# Nanobody variants against a Bacillaceae DUF7147 domain-containing protein

The nanobody covers a helical surface of a DUF7147 domain-containing protein from Bacillaceae, where aromatic and aliphatic side chains lie among glutamates and neutral polar residues. All structures and outcomes here are computed, and none has been measured.

Target sequence: MNQRVIKLGNGYADFFELMELAVTNQSRLIACFQLETLDDRISLGIVLKPAKHPSTFMPIYLCLEGFKRDSKRVHQFQEFANQEGHTLHTVAVKPLNLFYDDEQYARYLIGLLRSQRVLPPMG

Starting nanobody: EVQLVESGGGLVQPGGSLRLSCVGSGRLDTNYSLGWYRQAPGQEPEFLARIARDGGTNYADSVKGRFTISRDLAKSTVYLQMDYLKPEDTAVYYCNAYDFREMKYAWGQGTQVTVSS

Co-folded model of the target and the binder:
């Protein structure tokens, strides 16, 4: 299945957009995850099933490296995941600034999320 | 903290219709995303429908084309119109509201819908 990382930015308004996407599209919500660098930079993300026709890709929406582990937004995201009945996947990652460009980061991230079983078995 | 109260459940024959209502104790403005879920005995809760803050709607495949969500913000009410009901629609139906200021759900107490001949 084709999977695509869609970056939303790293601010409060972008977190708000992530939550709106998650709540609005909950029938498609597969997974909630957080990415954690060694220096406490937290990304928050969701995985959705592909939309109806003609969509053929699985979007992975991501607020990248804009939060700290103990921030209000991280706790709010964790609470949302629990209320939706999703296990929040916590994944250790290399920081974005070690990657040449967004495409390299996206390939790294998709591979890692598959290896950590954040992406579901497809059948 | 908004409180939600469902009504309109009951017994209906297969092929029939029901309209559920959910009234908020406070103002249900456009800072809320409003939704409906159901839970049958021995099963996991199931998402049915959601009306987003901008009025856009989203439905689970199991009810698409048969159920319609709507809202009346002036009355602080969200509705679920259920048509062509089947025995497998038998469940307790819950409304909820996601508050985008507090980033929390509020849930109603549920209303029973039974589809049986």
């Amino acid at each position: 299945m084709n999977q695509r990382v869609i970056k939303l930015g790293n601010g409060y308004a972008d977190f708000f957009e992530l939550m709106e996407l998650a709540v609005t599209n909950q029938s498609r919500l597969i997974a909630c995850f957080q990415l954690e660098t060694l220096d406490d930079r937290i990304s928050l993300g969701i995985v959705l099933k592909p939309a109806k026709h003609p969509s053929t890709f699985m979007p992975i929406y991501l607020c990248l490296e804009g939060f700290k582990r103990d921030s209000k937004r991280v706790h709010q995201f964790q609470e949302f995941a629990n209320q939706e009945g999703h296990t929040l996947h916590t994944v250790a990652v290399k920081p974005l600034n070690l990657f040449y460009d967004d495409e390299q980061y996206a390939r790294y991230l998709i591979g890692l999320l598959r290896s950590q079983r954040v992406l579901p078995p497809m059948g | 903290e908004v409180q939600l109260v469902e009504s309109g459940g009951g017994l209906v024959q297969p092929g029939g219709s029901l309209r559920l209502s959910c009234v908020g104790s406070g103002r249900l403005d456009t800072n809320y995303s409003l939704g409906w879920y159901r839970q049958a005995p021995g099963q996991e809760p199931e998402f049915l429908a959601r009306i987003a803050r901008d009025g856009g709607t989203n439905y689970a495949d199991s009810v698409k084309g048969r159920f319609t969500i709507s809202r009346d913000l002036a009355k602080s009410t969200v509705y679920l119109q259920m048509d062509y009901l089947k025995p497998e629609d038998t469940a307790v139906y819950y409304c909820n509201a996601y508050d985008f200021r507090e980033m929390k759900y509020a849930w109603g107490q549920g209303t029973q819908v039974t589809v049986s001949s």

Residues are numbered sequentially along each chain, without an antibody numbering scheme. Mutations are always in the binder. Each variant is built on and compared with the reference, the best design so far, which is initially the starting nanobody.

## Tyr98Gly

Tyr98Gly comes out far behind in the prediction. The CDR3 tyrosine packs against target Val23 and Phe80, whereas the glycine variant cannot be placed reliably. Removing the ring probably leaves a hydrophobic gap and loosens the loop.

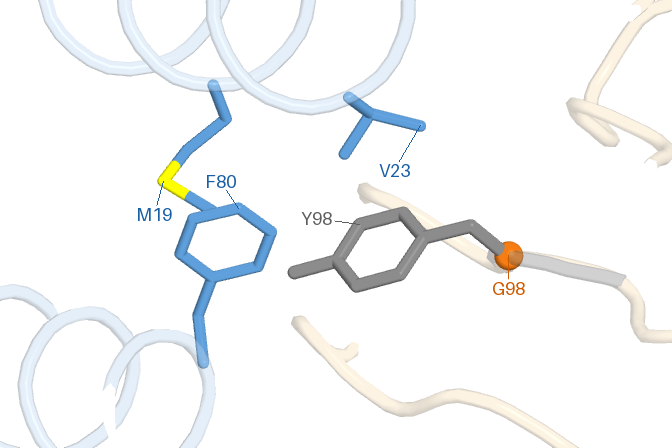
Tyr98Gly, overlaid on the earlier pose near target Met19, Val23 and Phe80, with the old side chain gray, the new residue orange and target residues blue. Only one of the repeated predictions is pictured each time, with dashes for its possible hydrogen bonds; a bond that most other predictions lack is treated as absent in the text.

## Ser33Thr/Arg53Lys/Phe100Leu

Ser33Thr/Arg53Lys/Phe100Leu ranks far lower and yields no dependable binding geometry. In the reference, CDR1 Ser33 grazes target Val23, while CDR2 Arg53 rests on target Phe16 and forms a salt bridge with Glu20. CDR3 Phe100 covers target Phe16, Met19, Glu20 and Val23. Charge and hydrophobicity are conserved, so shape may matter, but no single mutation can be blamed.

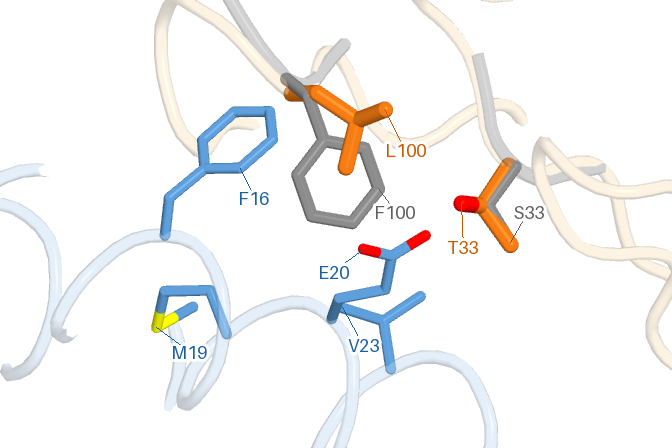
Phe100Leu and Ser33Thr, overlaid on the earlier pose, with target Phe16, Met19, Glu20 and Val23.

## Asn58Ser/Tyr98Phe/Phe100His

The calculation strongly disfavors Asn58Ser/Tyr98Phe/Phe100His. CDR2 Asn58 originally hydrogen-bonds to target Ser27, and both aromatic residues contact target Val23. The variant's placement is uncertain. A shorter serine or a more polar histidine could be responsible, though the effects are not separated.

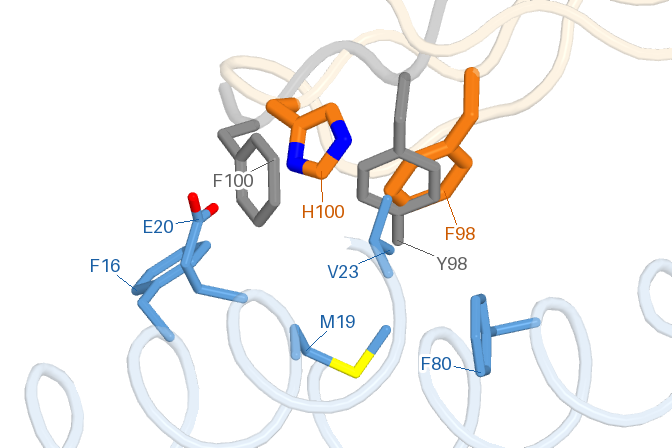
Phe100His and Tyr98Phe with target Phe16, Met19, Glu20, Val23 and Phe80.

## Tyr105Gln

With Tyr105Gln, the modelled interface deteriorates sharply. The CDR3 tyrosine lies against target Phe80, Gln83 and Glu84 and hydrogen-bonds to Glu84. Glutamine can also form hydrogen bonds, yet no convincing complex emerges, suggesting that the ring's packing is the important contribution.

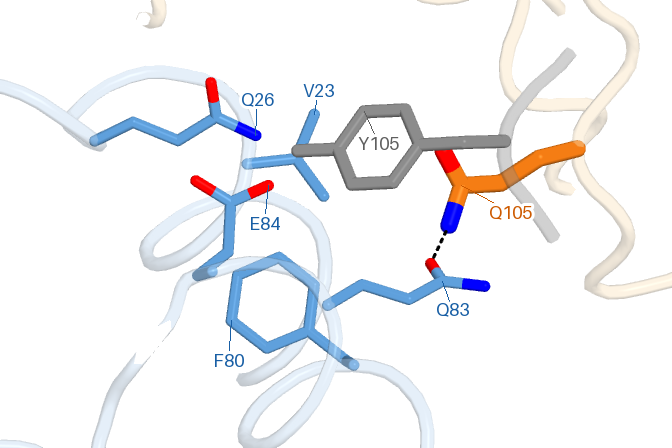
Tyr105Gln with target Val23, Gln26, Phe80, Gln83 and Glu84.

## Tyr59Met/Tyr98Trp/Tyr105Asp

Tyr59Met/Tyr98Trp/Tyr105Asp also falls far behind in the prediction, without a trustworthy pose. CDR2 Tyr59 only brushes target Ser27, but the other replaced tyrosines both pack against target Phe80. Tryptophan might crowd that site, and aspartate trades a ring for a negative charge near target Glu84.

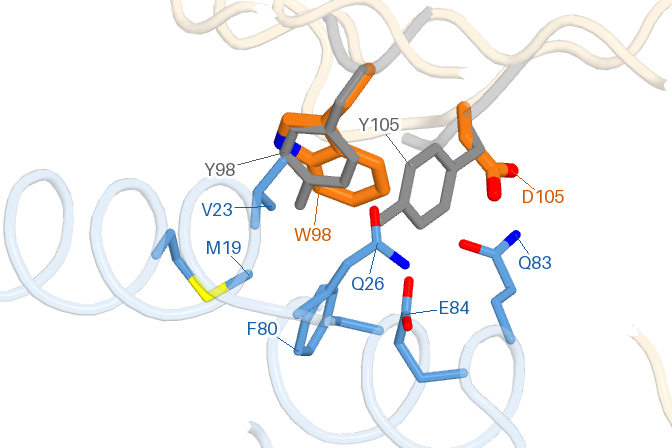
Tyr105Asp and Tyr98Trp, overlaid on the earlier pose, with target Met19, Val23, Gln26, Phe80, Gln83 and Glu84.

## Asn58Asp/Tyr105Phe

Asn58Asp/Tyr105Phe comes out far ahead in the prediction and becomes the reference. Asp58 keeps the hydrogen bond to target Ser27, packs against it and adds hydrogen bonds to the backbone of target Gln26 and Ser27. A carboxylate is well suited to accepting bonds from backbone amides. Phe105 gives up the hydrogen bond to target Glu84 but still packs on Phe80 and Gln83. Either mutation, or both, may drive the gain.

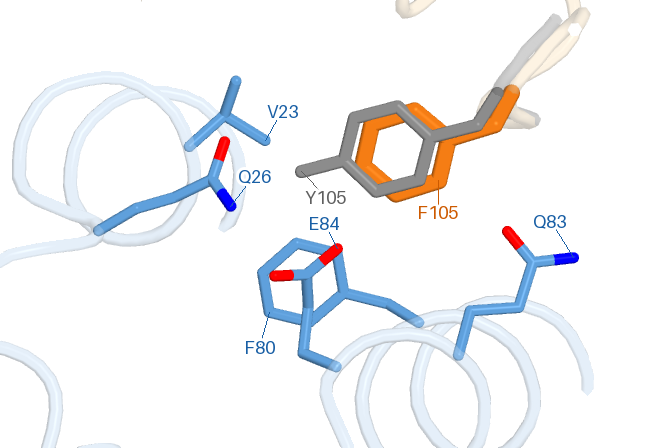
Tyr105Phe with target Val23, Gln26, Phe80, Gln83 and Glu84.

## Ser33Lys/Tyr98Ile/Phe100Tyr

Ser33Lys/Tyr98Ile/Phe100Tyr ranks far below the new reference, and its position on the target is unresolved. All the replaced residues touch target Val23, Ser33 only lightly. A long, charged lysine may fit poorly there, or branched isoleucine may fail to replace a flat ring. The separate effect of Tyr100 is unknown.

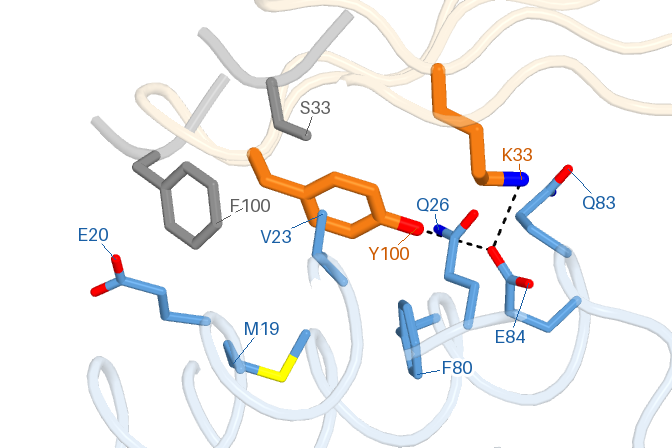
Phe100Tyr and Ser33Lys with target Met19, Glu20, Val23, Gln26, Phe80, Gln83 and Glu84.

## Phe105Ser

Phe105Ser is heavily disfavored by the calculation. Where phenylalanine packs against target Phe80 and Gln83, serine merely skims Glu79 and Gln83. Elsewhere, binder Arg53 and Phe100 lose contact with target Phe16, and Phe100 also leaves Met19. The ring at 105 thus appears to help seat the wider interface.

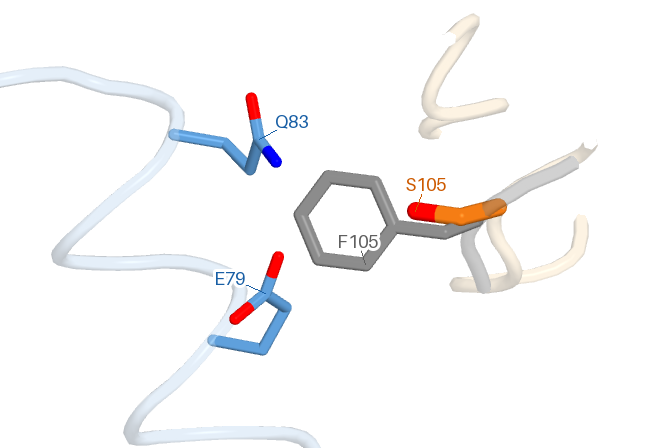
Phe105Ser with target Glu79 and Gln83, the earlier binder overlaid on the new pose.

## Arg50Tyr

The modelled interface deteriorates greatly with Arg50Tyr. CDR2 Arg50 packs along target Val23 and Gln26 and hydrogen-bonds to Gln26, while the tyrosine variant has no reliable placement. A rigid ring probably cannot reproduce arginine's flexible stem and hydrogen-bond-donating tip.

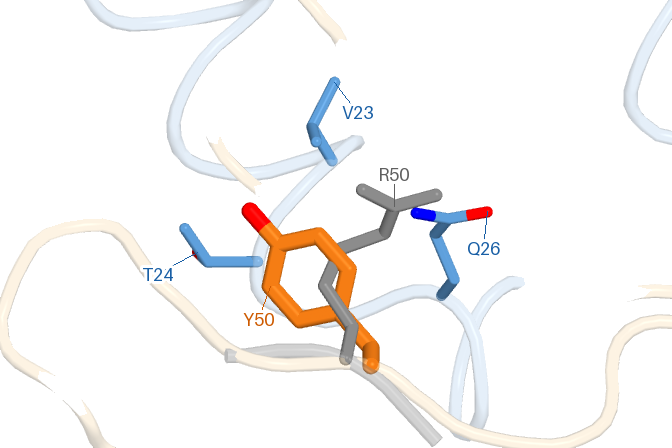
Arg50Tyr with target Val23, Thr24 and Gln26.

## Ala52His/Arg53Leu

Ala52His/Arg53Leu ranks much lower. In CDR2, His52 retains alanine's packing on target Thr24 and adds a hydrogen bond to its backbone. Leu53, however, loses arginine's contact with target Phe16 and its salt bridge to Glu20, which it hardly reaches. The lost charge pair is a plausible cause, although histidine's bulk may contribute.

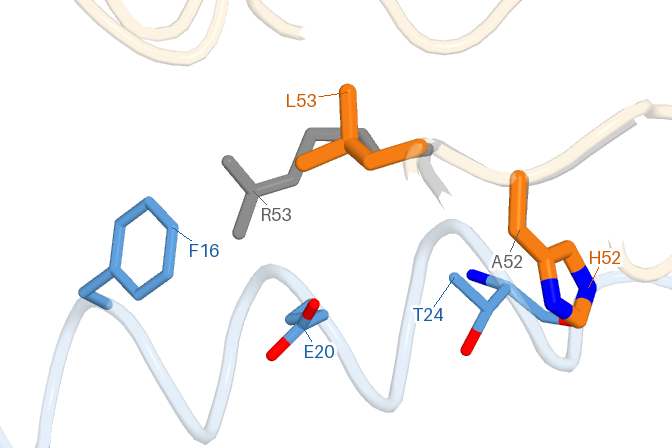
Ala52His and Arg53Leu with target Phe16, Glu20 and Thr24.

## Tyr98Phe

Tyr98Phe ranks higher and is carried forward. Tyrosine packs on target Val23 in the reference, and phenylalanine contacts both Val23 and Met19. Removing the hydroxyl probably lets the ring settle into this nonpolar patch. The same mutation was part of an unfavorable combination earlier, so a group's result need not apply to each member.

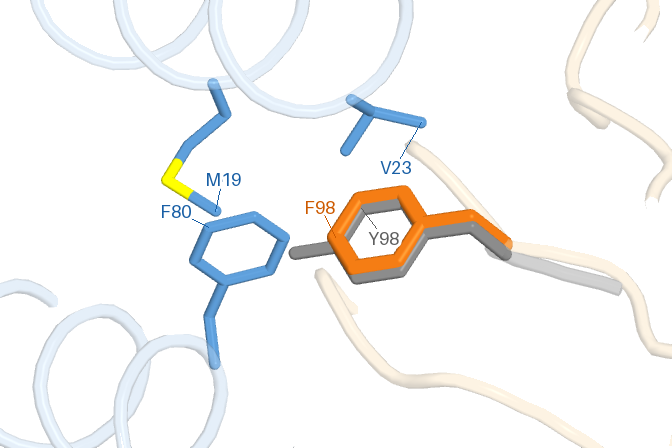
Tyr98Phe with target Met19, Val23 and Phe80.

## Arg50Gly/Arg53His/Phe105Trp

Arg50Gly/Arg53His/Phe105Trp comes out behind in the prediction. Gly50 gives up arginine's contacts with target Val23 and Gln26, and His53 replaces the salt bridge to target Glu20 with a hydrogen bond. Trp105 keeps target Phe80 and Gln83 but exchanges Glu84, which Phe105 contacts in this reference, for Gln26. The binder shifts, separating its Asp58 from target Asn25 and its Phe100 from target Met19. Any of the mutations could contribute.

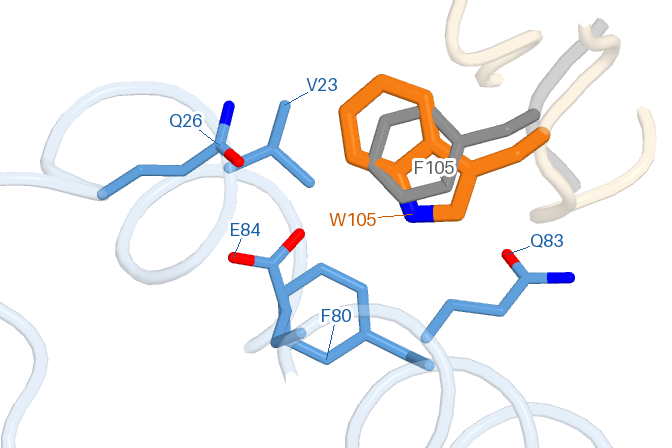
Phe105Trp with target Val23, Gln26, Phe80, Gln83 and Glu84.

## Arg53Gln/Phe105Tyr

The calculation disfavors Arg53Gln/Phe105Tyr. Neutral Gln53 cannot form the salt bridge and scarcely meets target Glu20. Tyr105 preserves the ring's packing and adds hydrogen bonds to target Gln26 and Glu84, while binder Asp58 loses contact with target Asn25. The added bonds apparently do not offset the losses.

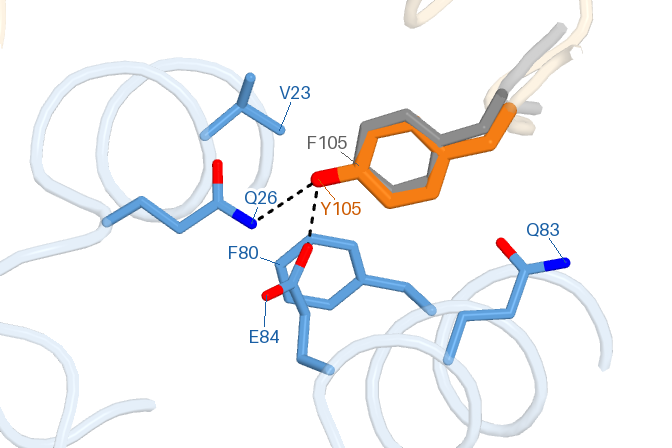
Phe105Tyr with target Val23, Gln26, Phe80, Gln83 and Glu84.

## Thr30Ser/Leu34Pro/Phe100Tyr

With Thr30Ser/Leu34Pro/Phe100Tyr, the modelled interface improves, and this variant becomes the reference. Neither CDR1 position makes sustained target contact before or after. The ring at 100 moves from target Met19, Glu20 and Val23 to Phe16 and Glu20. These contacts do not clearly explain the gain, which might instead reflect an indirect effect on CDR1 shape.

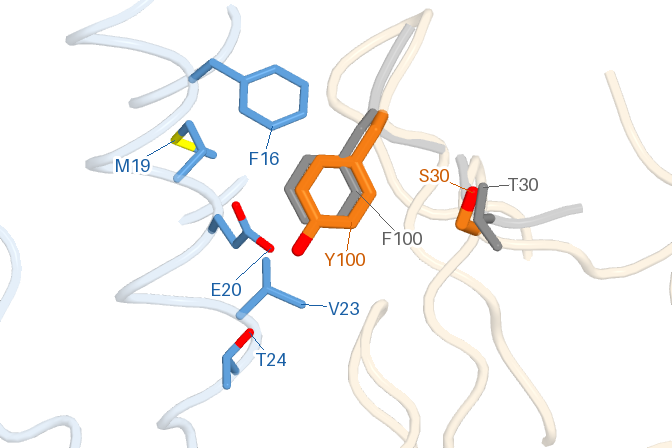
Phe100Tyr and Thr30Ser with target Phe16, Met19, Glu20, Val23 and Thr24.

## Glu102Gly/Phe105Ile

Glu102Gly/Phe105Ile ranks far lower. CDR3 position 102 keeps its backbone hydrogen bond to target Gln76, but Ile105 retains only target Gln83, losing Phe80 and Glu84. Binder Arg50 also stops packing on target Gln26, and the salt bridge from binder Arg53 to target Glu20 disappears. Hydrophobicity alone seems insufficient at 105, although glycine may also loosen the loop.

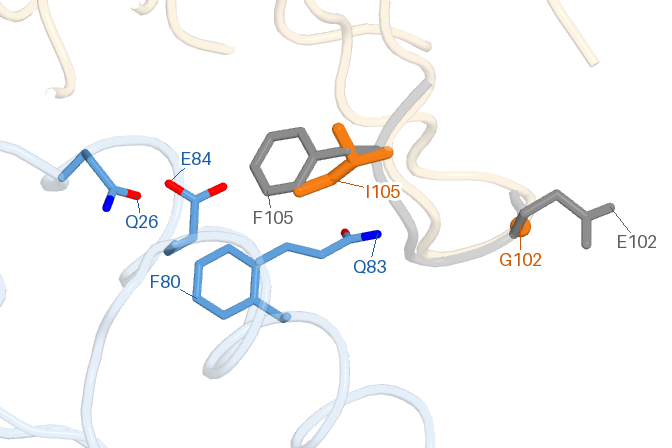
Phe105Ile and Glu102Gly with target Gln26, Phe80, Gln83 and Glu84.

## Tyr100Phe/Met103Phe

Tyr100Phe/Met103Phe comes out about level in the prediction and is not retained. Phe100 keeps target Phe16 and Glu20 and regains Val23. In CDR3, Phe103 preserves methionine's packing on target Phe15, Phe16, Met19 and Gln76 and also reaches Tyr12. Broader contact brings no evident net benefit here.

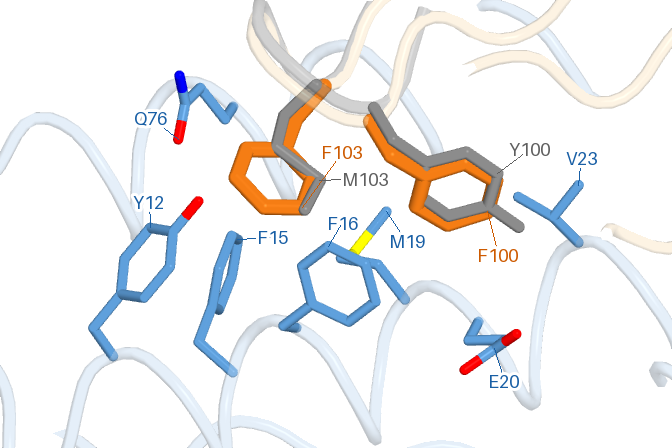
Met103Phe and Tyr100Phe with target Tyr12, Phe15, Phe16, Met19, Glu20, Val23 and Gln76.

## The final design and the target's preferences

The best design carries Thr30Ser/Leu34Pro/Asn58Asp/Tyr98Phe/Phe100Tyr/Tyr105Phe. It ranks far above the starting nanobody, and its interface is predicted with confidence.

Final nanobody: EVQLVESGGGLVQPGGSLRLSCVGSGRLDSNYSPGWYRQAPGQEPEFLARIARDGGTDYADSVKGRFTISRDLAKSTVYLQMDYLKPEDTAVYYCNAFDYREMKFAWGQGTQVTVSS

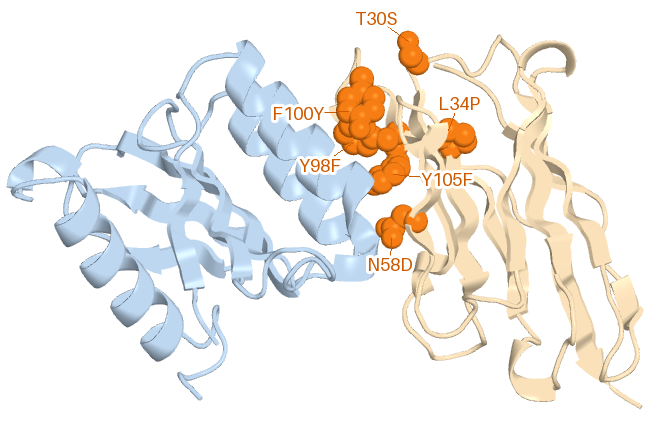
The whole final complex, with the target pale blue, the binder pale orange and side chains that differ from the start as orange spheres.

The predictions favor an aromatic CDR3 over the target's hydrophobic residues. Phenylalanine suits position 98, against target Met19 and Val23, and position 105, against target Phe80, Gln83 and Glu84. Tyrosine or phenylalanine appears acceptable at 100, beside target Phe16 and Glu20. Methionine or phenylalanine appears acceptable at 103, over target Phe15, Phe16 and Met19.

In CDR2, the favored designs pair Arg50 with target Gln26, Arg53 with target Glu20, and Asp58 with target Ser27 and the adjoining backbone. The support for Arg53 and Asp58 comes only from combined mutations. Framework Tyr37 hydrogen-bonds to target Gln26 and Glu84, and framework Phe47 packs on target Gln26 and Ser27, but neither was varied.

The calculations argue against removing the ring at 98 or 105, placing tyrosine at 50, or giving up the salt bridge to target Glu20 in exchange for hydrogen bonds elsewhere.